Student: How does a nanobody grip a surface where greasy side chains lie among charged and polar ones, across helices and a strand? That is the problem posed by this site on a YbaB/EbfC family nucleoid-associated protein from unclassified Bacteroidota.

The target is: MFNNLLGNLGKAQEKMKEIKDRLETIEVTGEVENVKVIANGNKVIKNIIINDAMMSASQKEELEELLVVAINRSLKNAENVYDAEMKSMAKELMPSMPGMF

The starting nanobody is: EVQLVESGGGLVQPGGSLRLSCAASGRTDSINAMAWFRQAPGQEREFVAGINLVLVFLLYADSVRGRFTNSRDNSKNTLYLQMNSLRAEDTAVYYCAAVVNVPDTGIDLPERYDYWGQGTLVTVSS

Computed backbone of the complex, before any changes:
């Protein structure tokens, strides 16, 4: 029992590393009007692209509002991808942990 | 069922740009993922860039990340590959692929794709 627990923990840790590595290469975006935010599957923002048309002082408040929307859209898409990977891992481990679901 | 037609290939100098198009027709509303693969003479077909339409994400091969951009026009059912800073190593036949049933993030695996175009040749040469 003790050795089986340690073995299962080791397999789960290895699978988690594989998933995090895959998520690092996955690109998600959140876009609204002239603002685009790029993140990866580990929920790290990688780039923000703002159309030059938004770069005037009179548009500061509008730009701030659009950034919030675009960032949250990118993070939601990252969460969806992350959740899909976690669900896949849970299914792979299901025969080793019956009743977990 | 689903038909894919690639266009936009051609001859370009190193450092140049090309934009590939893949027009999808038929039962396109059920497509869950689309991707670009490429094959150079004597090489295995390799993943270039893909889009998962259900989970809404993009994936790029390491060799093209930062230089190629994948995008899709839903109104025209067309996948685009913008190829910048082209190198001789990018010379290959480029294939568009699509699938109606991809339940996970594995869009870089060619065996996942049911529909394939005929290919468009890209040659990067001085």
């Amino acid at each position: 029992m003790f050795n089986n627990l340690l073995g299962n923990l080791g397999k789960a840790q290895e699978k988690m590393k594989e998933i995090k590595d895959r998520l690092e290469t996955i690109e998600v975006t959140g876009e609204v009007e002239n603002v685009k935010v790029i993140a990866n599957g580990n929920k790290v923002i990688k780039n923000i692209i703002i159309n030059d048309a938004m770069m005037s002082a009179s548009q500061k408040e509008e730009l701030e509002e659009l950034l919030v929307v675009a960032i949250n859209r990118s993070l939601k898409n990252a969460e969806n991808v992350y959740d899909a990977e976690m669900k896949s891992m849970a299914k792979e481990l299901m025969p080793s942990m019956p009743g977990m679901f | 069922e689903v038909q894919l037609v690639e266009s936009g290939g051609g001859l370009v100098q190193p450092g140049g740009s090309l934009r590939l198009s893949c027009a999808a027709s038929g039962r396109t509303d059920s497509i869950n993922a689309m991707a670009w693969f490429r094959q150079a003479p004597g090489q295995e077909r390799e993943f270039v860039a893909g889009i998962n339409l259900v989970l809404v994400f993009l994936l790029y091969a390491d060799s093209v990340r930062g230089r190629f951009t994948n995008s899709r026009d839903n109104s025209k059912n067309t996948l685009y590959l913008q190829m910048n800073s082209l190198r001789a190593e990018d010379t290959a036949v480029y294939y568009c692929a699509a699938v109606v049933n991809v339940p996970d993030t594995g869009i870089d695996l060619p065996e996942r794709y049911d529909y394939w175009g005929q290919g468009t040749l890209v040659t990067v040469s001085s």

Tutor: It has to cover the greasy parts while leaving polar groups with partners or water. Every structure and outcome here is computed, and none is measured. Numbering runs sequentially along each chain, without an antibody scheme.

Initially, the binder's CDR2 loop lays L55 on target A84, V56 on N77, F57 on I26 and V81, and L59 on T25 and I26. Binder L58 rests on target E27, and their backbones hydrogen-bond. In CDR3, T105 touches target I26 and hydrogen-bonds to E85. Each step changes the parent sequence, meaning the best binder so far.

Student: Is this binder improved by V56->P with D108->E?

Tutor: It appears so, and both changes enter the parent sequence. Proline keeps valine's contact with target N77, while E108 in CDR3 forms a salt bridge to target R22, where aspartate had no steady partner. Binder L55 gains contact with target V81 and a backbone hydrogen bond to N80. Proline may stiffen the loop helpfully, but the credit is shared.

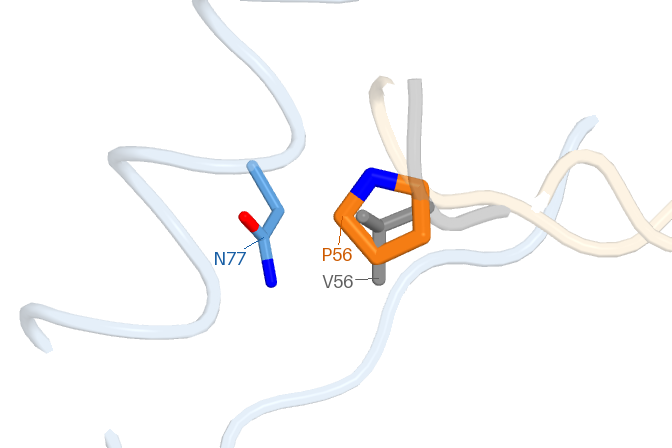
V56->P beside target N77, with the old side chain gray, the new one orange and target residues blue. Each close-up shows one of several predicted models, with close polar atoms joined by dashes; the text counts only contacts that most of the models share.

Student: Tighter or looser binding after L59->F with E108->S?

Tutor: Much looser, by prediction. No reliable pose emerges, so the new contacts are unknown. Serine gives up the charge that pairs with target R22, and phenylalanine may fit poorly against T25 and I26.

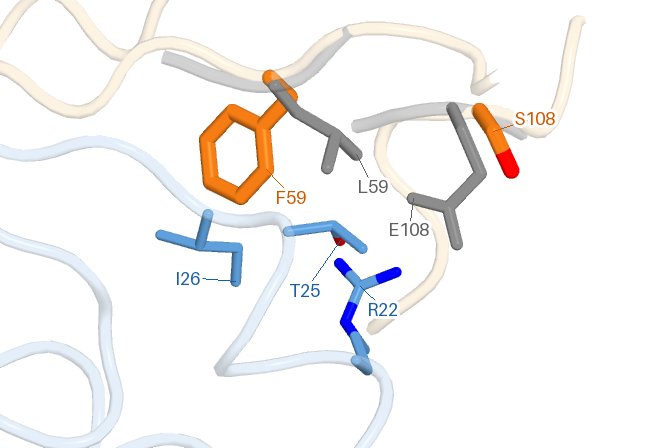
L59->F and E108->S laid onto the earlier pose, near target R22, T25 and I26.

Student: How does L59->I with E108->L alter recognition of the target?

Tutor: Predicted recognition worsens, and the binder sits differently. I59 meets target I26 and V81 instead of T25 and I26. L108 trades the salt bridge for contact with target R22, L23, I26 and E85, plus a backbone hydrogen bond to E85. That broader contact apparently fails to repay what is lost.

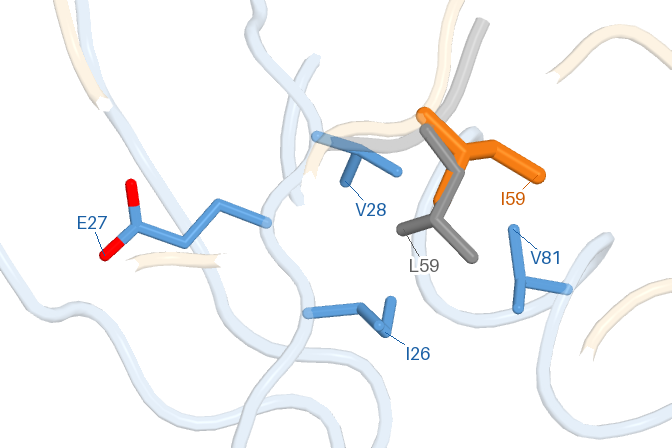
L59->I near target I26 and V81, with the old binder laid onto the new pose.

Student: Is F57->L with L59->Y likely to make the binder stickier?

Tutor: No, likely far less sticky, and its placement becomes uncertain. Both original residues cover target I26. Shrinking one while giving the other a polar-tipped ring may spoil their joint fit.

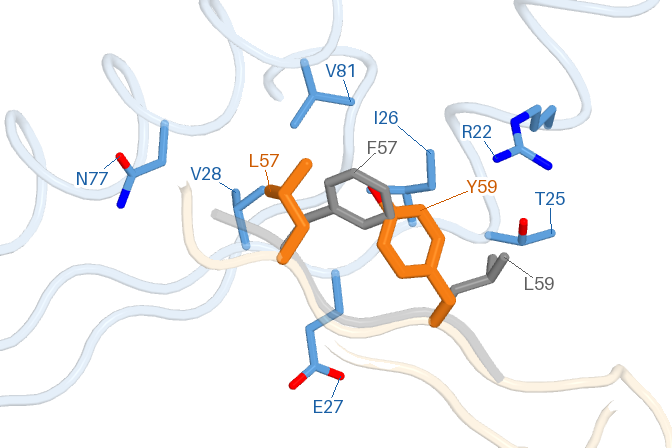
F57->L and L59->Y laid onto the earlier pose, near target T25, I26 and V81.

Student: How does binding shift, if at all, with L55->R and F57->D?

Tutor: It is predicted to shift sharply downward, with no dependable pose. Both original side chains lie against target V81, and charged replacements would probably be costly to bury there.

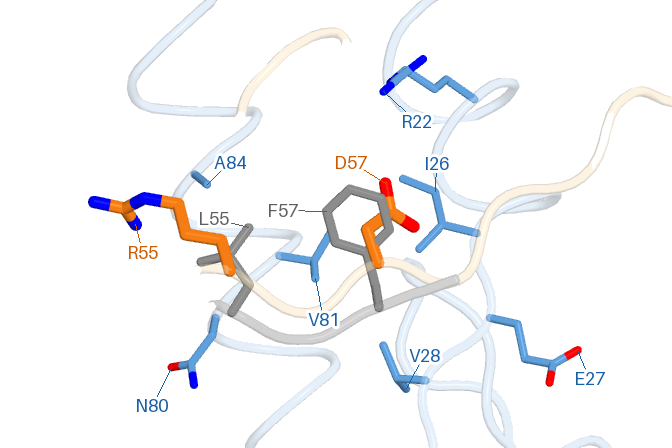
L55->R and F57->D laid onto the earlier pose, near target I26, N80 and V81.

Student: Choose one label for G106->Y: beneficial, detrimental or neutral.

Tutor: Beneficial, by prediction, so Y106 joins the parent sequence. Glycine in CDR3 only grazes target R22, whereas tyrosine lies against it. An aromatic ring suits arginine's long chain and flat charged tip, which plausibly explains the gain.

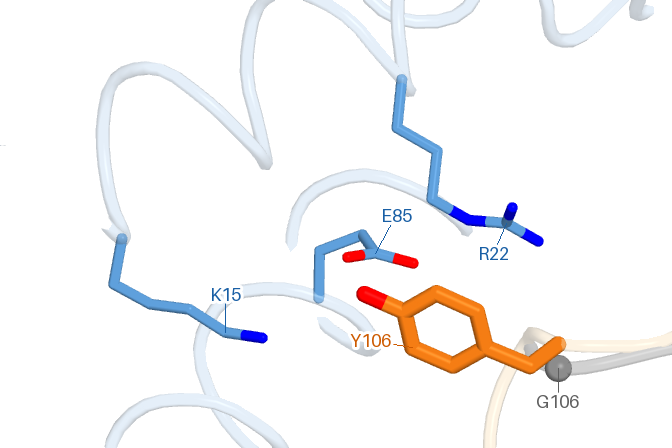
G106->Y with target K15, R22 and E85.

Student: Is the binder improved by P56->M with D104->W?

Tutor: It appears not; predicted binding worsens greatly. Proline by now only brushes target V28, N77 and V81, and methionine merely brushes E27 and V28. Neither residue at CDR3 position 104 finds a steady partner. Binder T105 gains target A84, but L55 loses V81 and its backbone bond to N80, suggesting a disturbed CDR2.

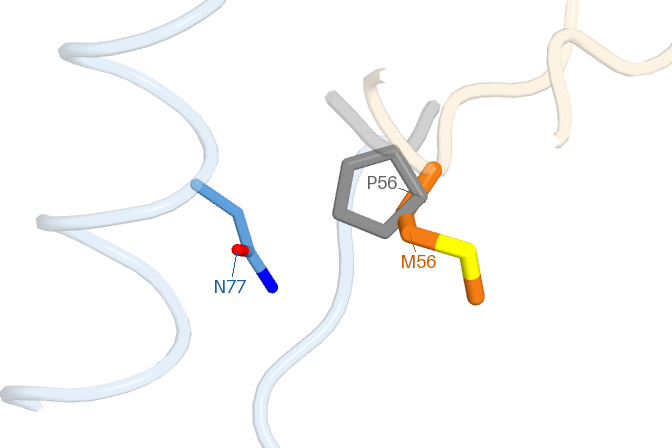
P56->M beside target N77.

Student: Tighter or looser after L59->D?

Tutor: Much looser, in the prediction. Aspartate still touches target I26 but loses T25. A short, charged side chain is probably a poor cover for that greasy spot.

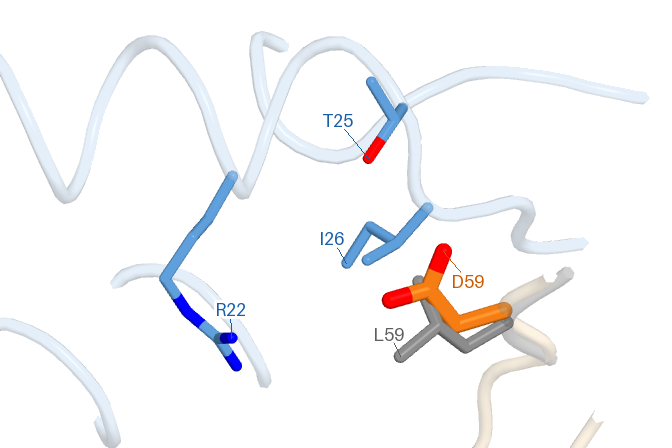
L59->D with target R22, T25 and I26.

Student: How do L58->Q and E108->L alter recognition?

Tutor: Computed recognition worsens greatly, and no pose can be trusted. Leucine cannot form the salt bridge to target R22. Glutamine could in principle keep the backbone bond to target E27, so its part is unclear.

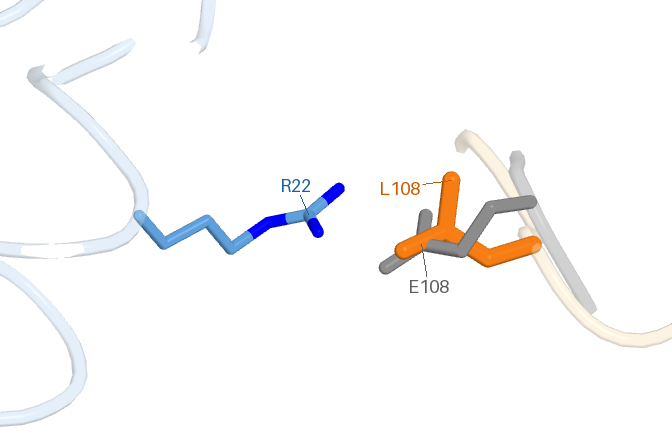
E108->L laid onto the earlier pose, beside target R22.

Student: Is E108->Y likely to make it stickier?

Tutor: No, likely far less sticky. Tyrosine touches and hydrogen-bonds to target R22, but the salt bridge goes, as does a backbone hydrogen bond from binder T105 to R22. A neutral partner seems a poor substitute for the negative charge.

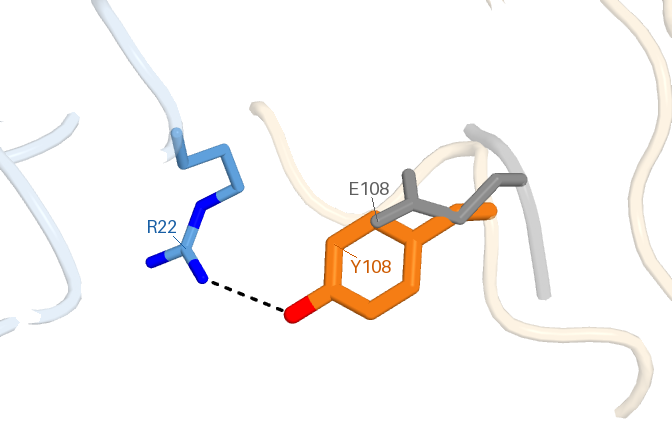
E108->Y beside target R22.

Student: How does binding shift with F57->W and L58->Y?

Tutor: Steeply downward, by prediction. W57 still covers target I26 and V81. Y58 keeps the backbone bond to target E27, but its side chain rests on T29 instead. Binder L55 loses its bond to target N80, perhaps because the larger rings displace the loop.

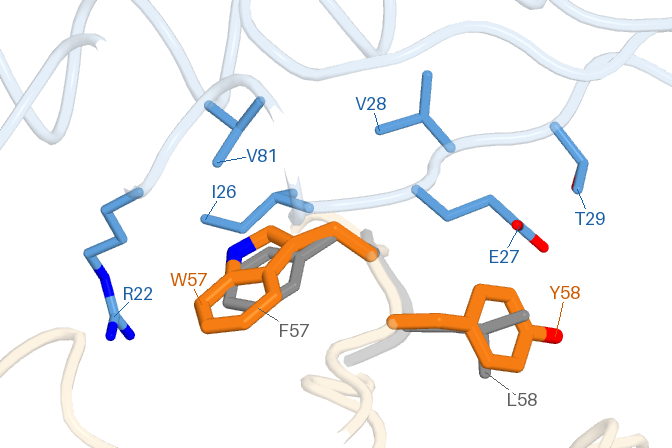
F57->W and L58->Y with target I26, E27, T29 and V81.

Student: Which label fits L55->R with L59->R?

Tutor: Strongly detrimental, by prediction, with no convincing pose. Leucines that cover target V81 and I26 become long cations, which probably suit neither surface.

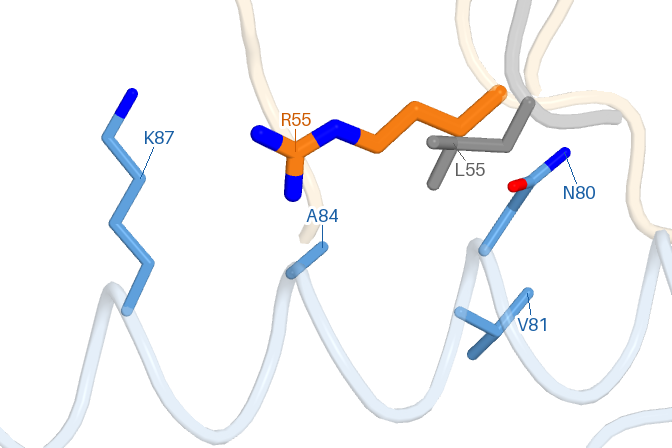
L55->R laid onto the earlier pose, near target N80, V81, A84 and K87.

Student: Is the binder improved by F57->L with Y106->F?

Tutor: It appears not; predicted binding worsens. L57 still meets target I26 and V81, and F106 still meets R22, though binder L55 no longer rests against N80. The smaller side chain at 57 or the missing hydroxyl at 106 could be responsible.

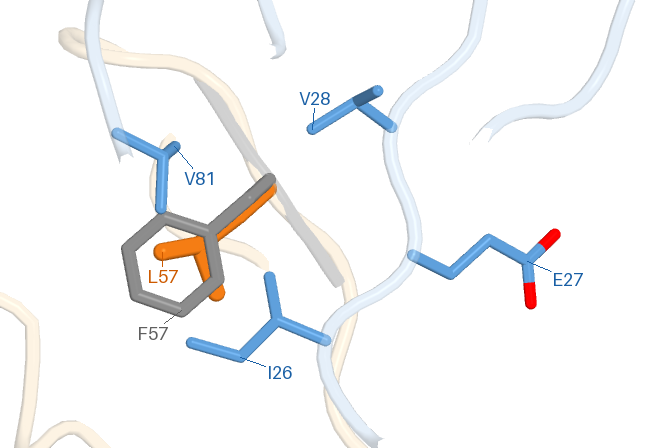
F57->L with target I26, E27, V28 and V81.

Student: Tighter or looser after E108->W?

Tutor: Far looser, as modelled. Tryptophan leans on target R22 without a salt bridge, while binder Y106 loses its contact with R22 and T105 its backbone bond there. The bulky ring seems to upset the whole arrangement around the arginine.

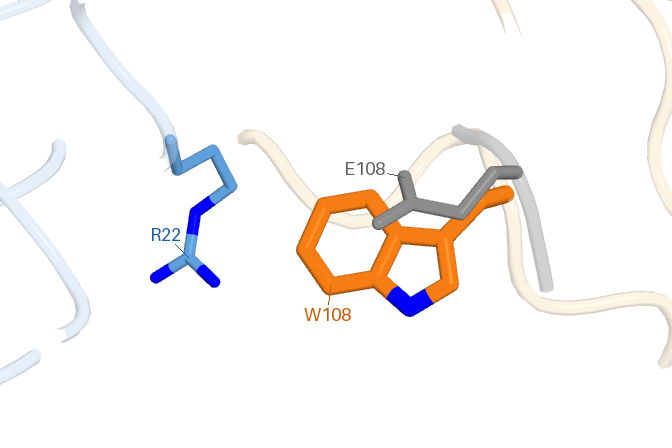
E108->W beside target R22.

Student: How do Y106->G and E108->D alter recognition?

Tutor: Predicted recognition worsens. Aspartate keeps the salt bridge to target R22, but glycine hardly reaches that residue. Losing the ring is a plausible cause, given its earlier benefit, although the shorter acid may contribute.

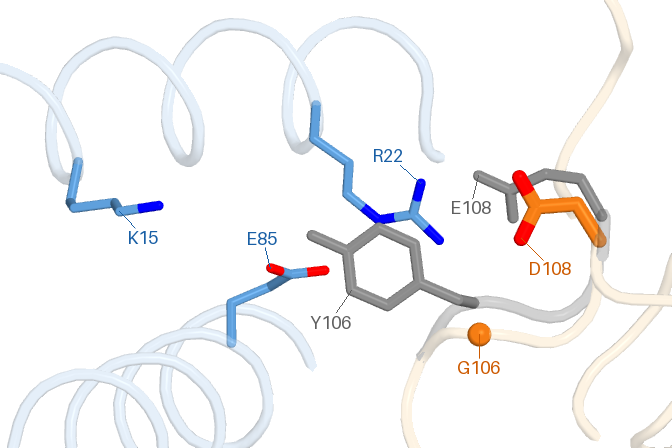
Y106->G and E108->D with target K15, R22 and E85.

Student: Is F57->W alone likely to make it stickier?

Tutor: No, likely much less sticky. Tryptophan covers target I26 and V81 as phenylalanine does, yet binder L55 again loses its backbone bond to N80. This change is enough for that loss without Y58, suggesting the ring is too large.

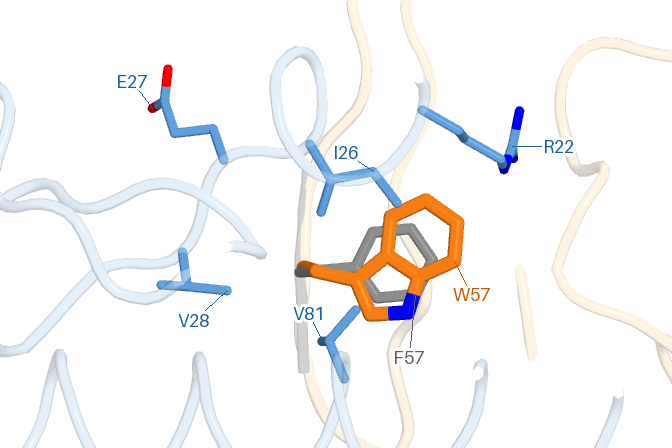
F57->W with target I26, E27, V28 and V81.

Student: How does binding shift with L55->V?

Tutor: Downward, by prediction. Valine keeps contact with target N80 and V81 and adds A84, but the backbone bond to N80 disappears. Its shorter, branched shape may seat the backbone less well.

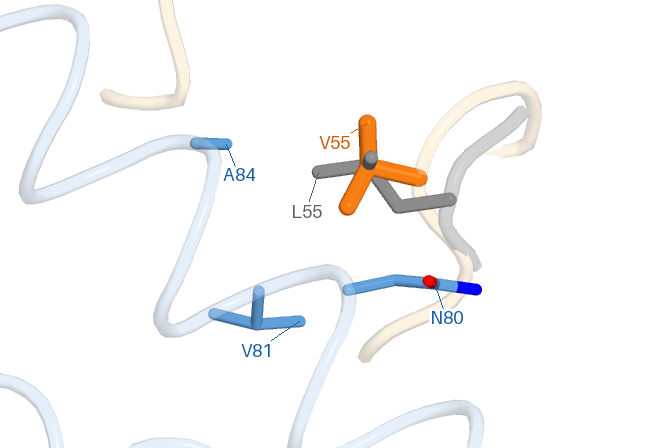
L55->V with target N80, V81 and A84.

Student: Which label fits P56->G?

Tutor: Strongly detrimental, as computed. Glycine skims target E27 and V28, and binder L55 loses V81 and its bond to N80, just as with M56. Since proline itself makes so little contact, its value probably lies in shaping the loop.

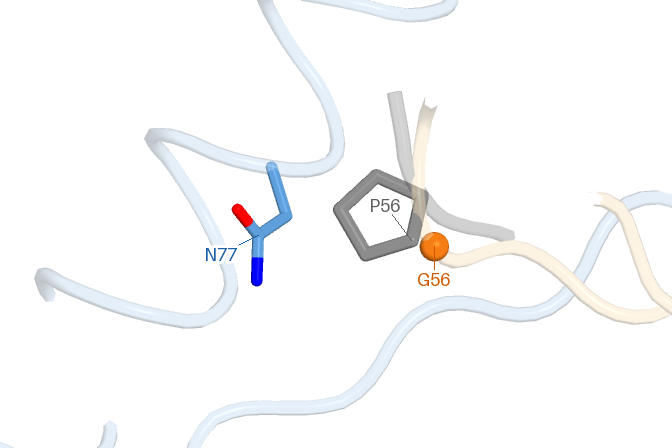
P56->G beside target N77.

Student: Is the binder improved by T105->N?

Tutor: It appears not; predicted binding worsens. Asparagine keeps the backbone bond to target R22 and a hydrogen bond to E85. It lacks threonine's side-chain bond to R22 and close fit against E85, so the compact hydroxyl-bearing residue seems better suited.

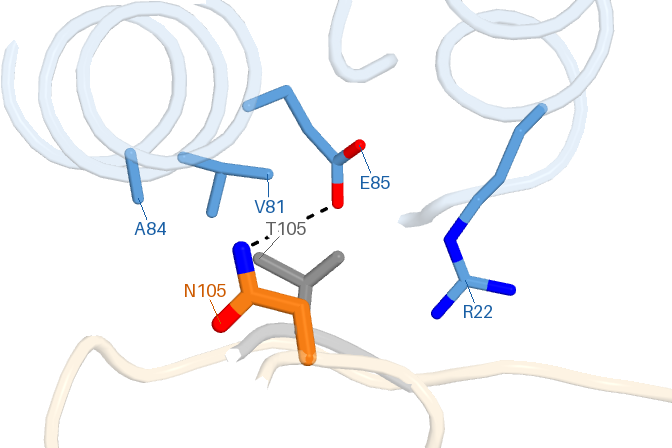
T105->N with target R22, V81, A84 and E85.

Student: Which design is best overall?

Tutor: The one carrying V56->P, G106->Y and D108->E. It is predicted to bind far better than the start, with moderate confidence in the interface.

Its sequence is: EVQLVESGGGLVQPGGSLRLSCAASGRTDSINAMAWFRQAPGQEREFVAGINLVLPFLLYADSVRGRFTNSRDNSKNTLYLQMNSLRAEDTAVYYCAAVVNVPDTYIELPERYDYWGQGTLVTVSS

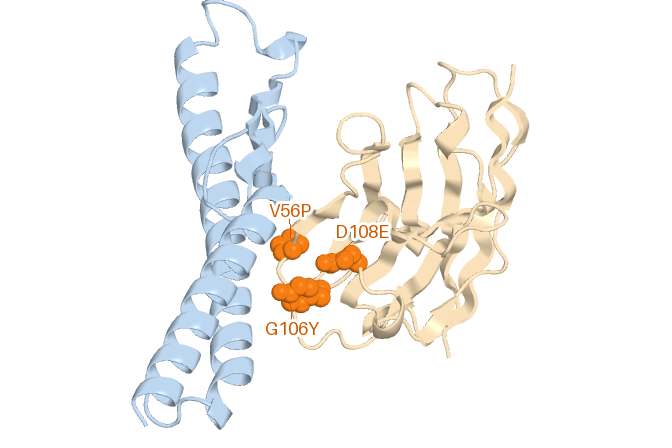
The final complex, with the target pale blue, the binder pale orange and side chains that differ from the start as orange spheres.

Student: What does this target want from a binder?

Tutor: The predictions favor a greasy, precisely shaped CDR2. Binder L55, F57 and L59 cover target V81, I26 and T25, with framework R65 also touching T25. L55 and L58 make backbone bonds to target N80 and E27, and P56 seems to hold the loop in position. In CDR3, they favor surrounding target R22 with an acid at 108, tyrosine at 106, and threonine at 105, which also bonds to target E85.

They disfavor charges on the greasy patch, tryptophan at 57, valine at 55, replacing P56, and trading the acid at 108 for a neutral side chain, even one that still touches R22.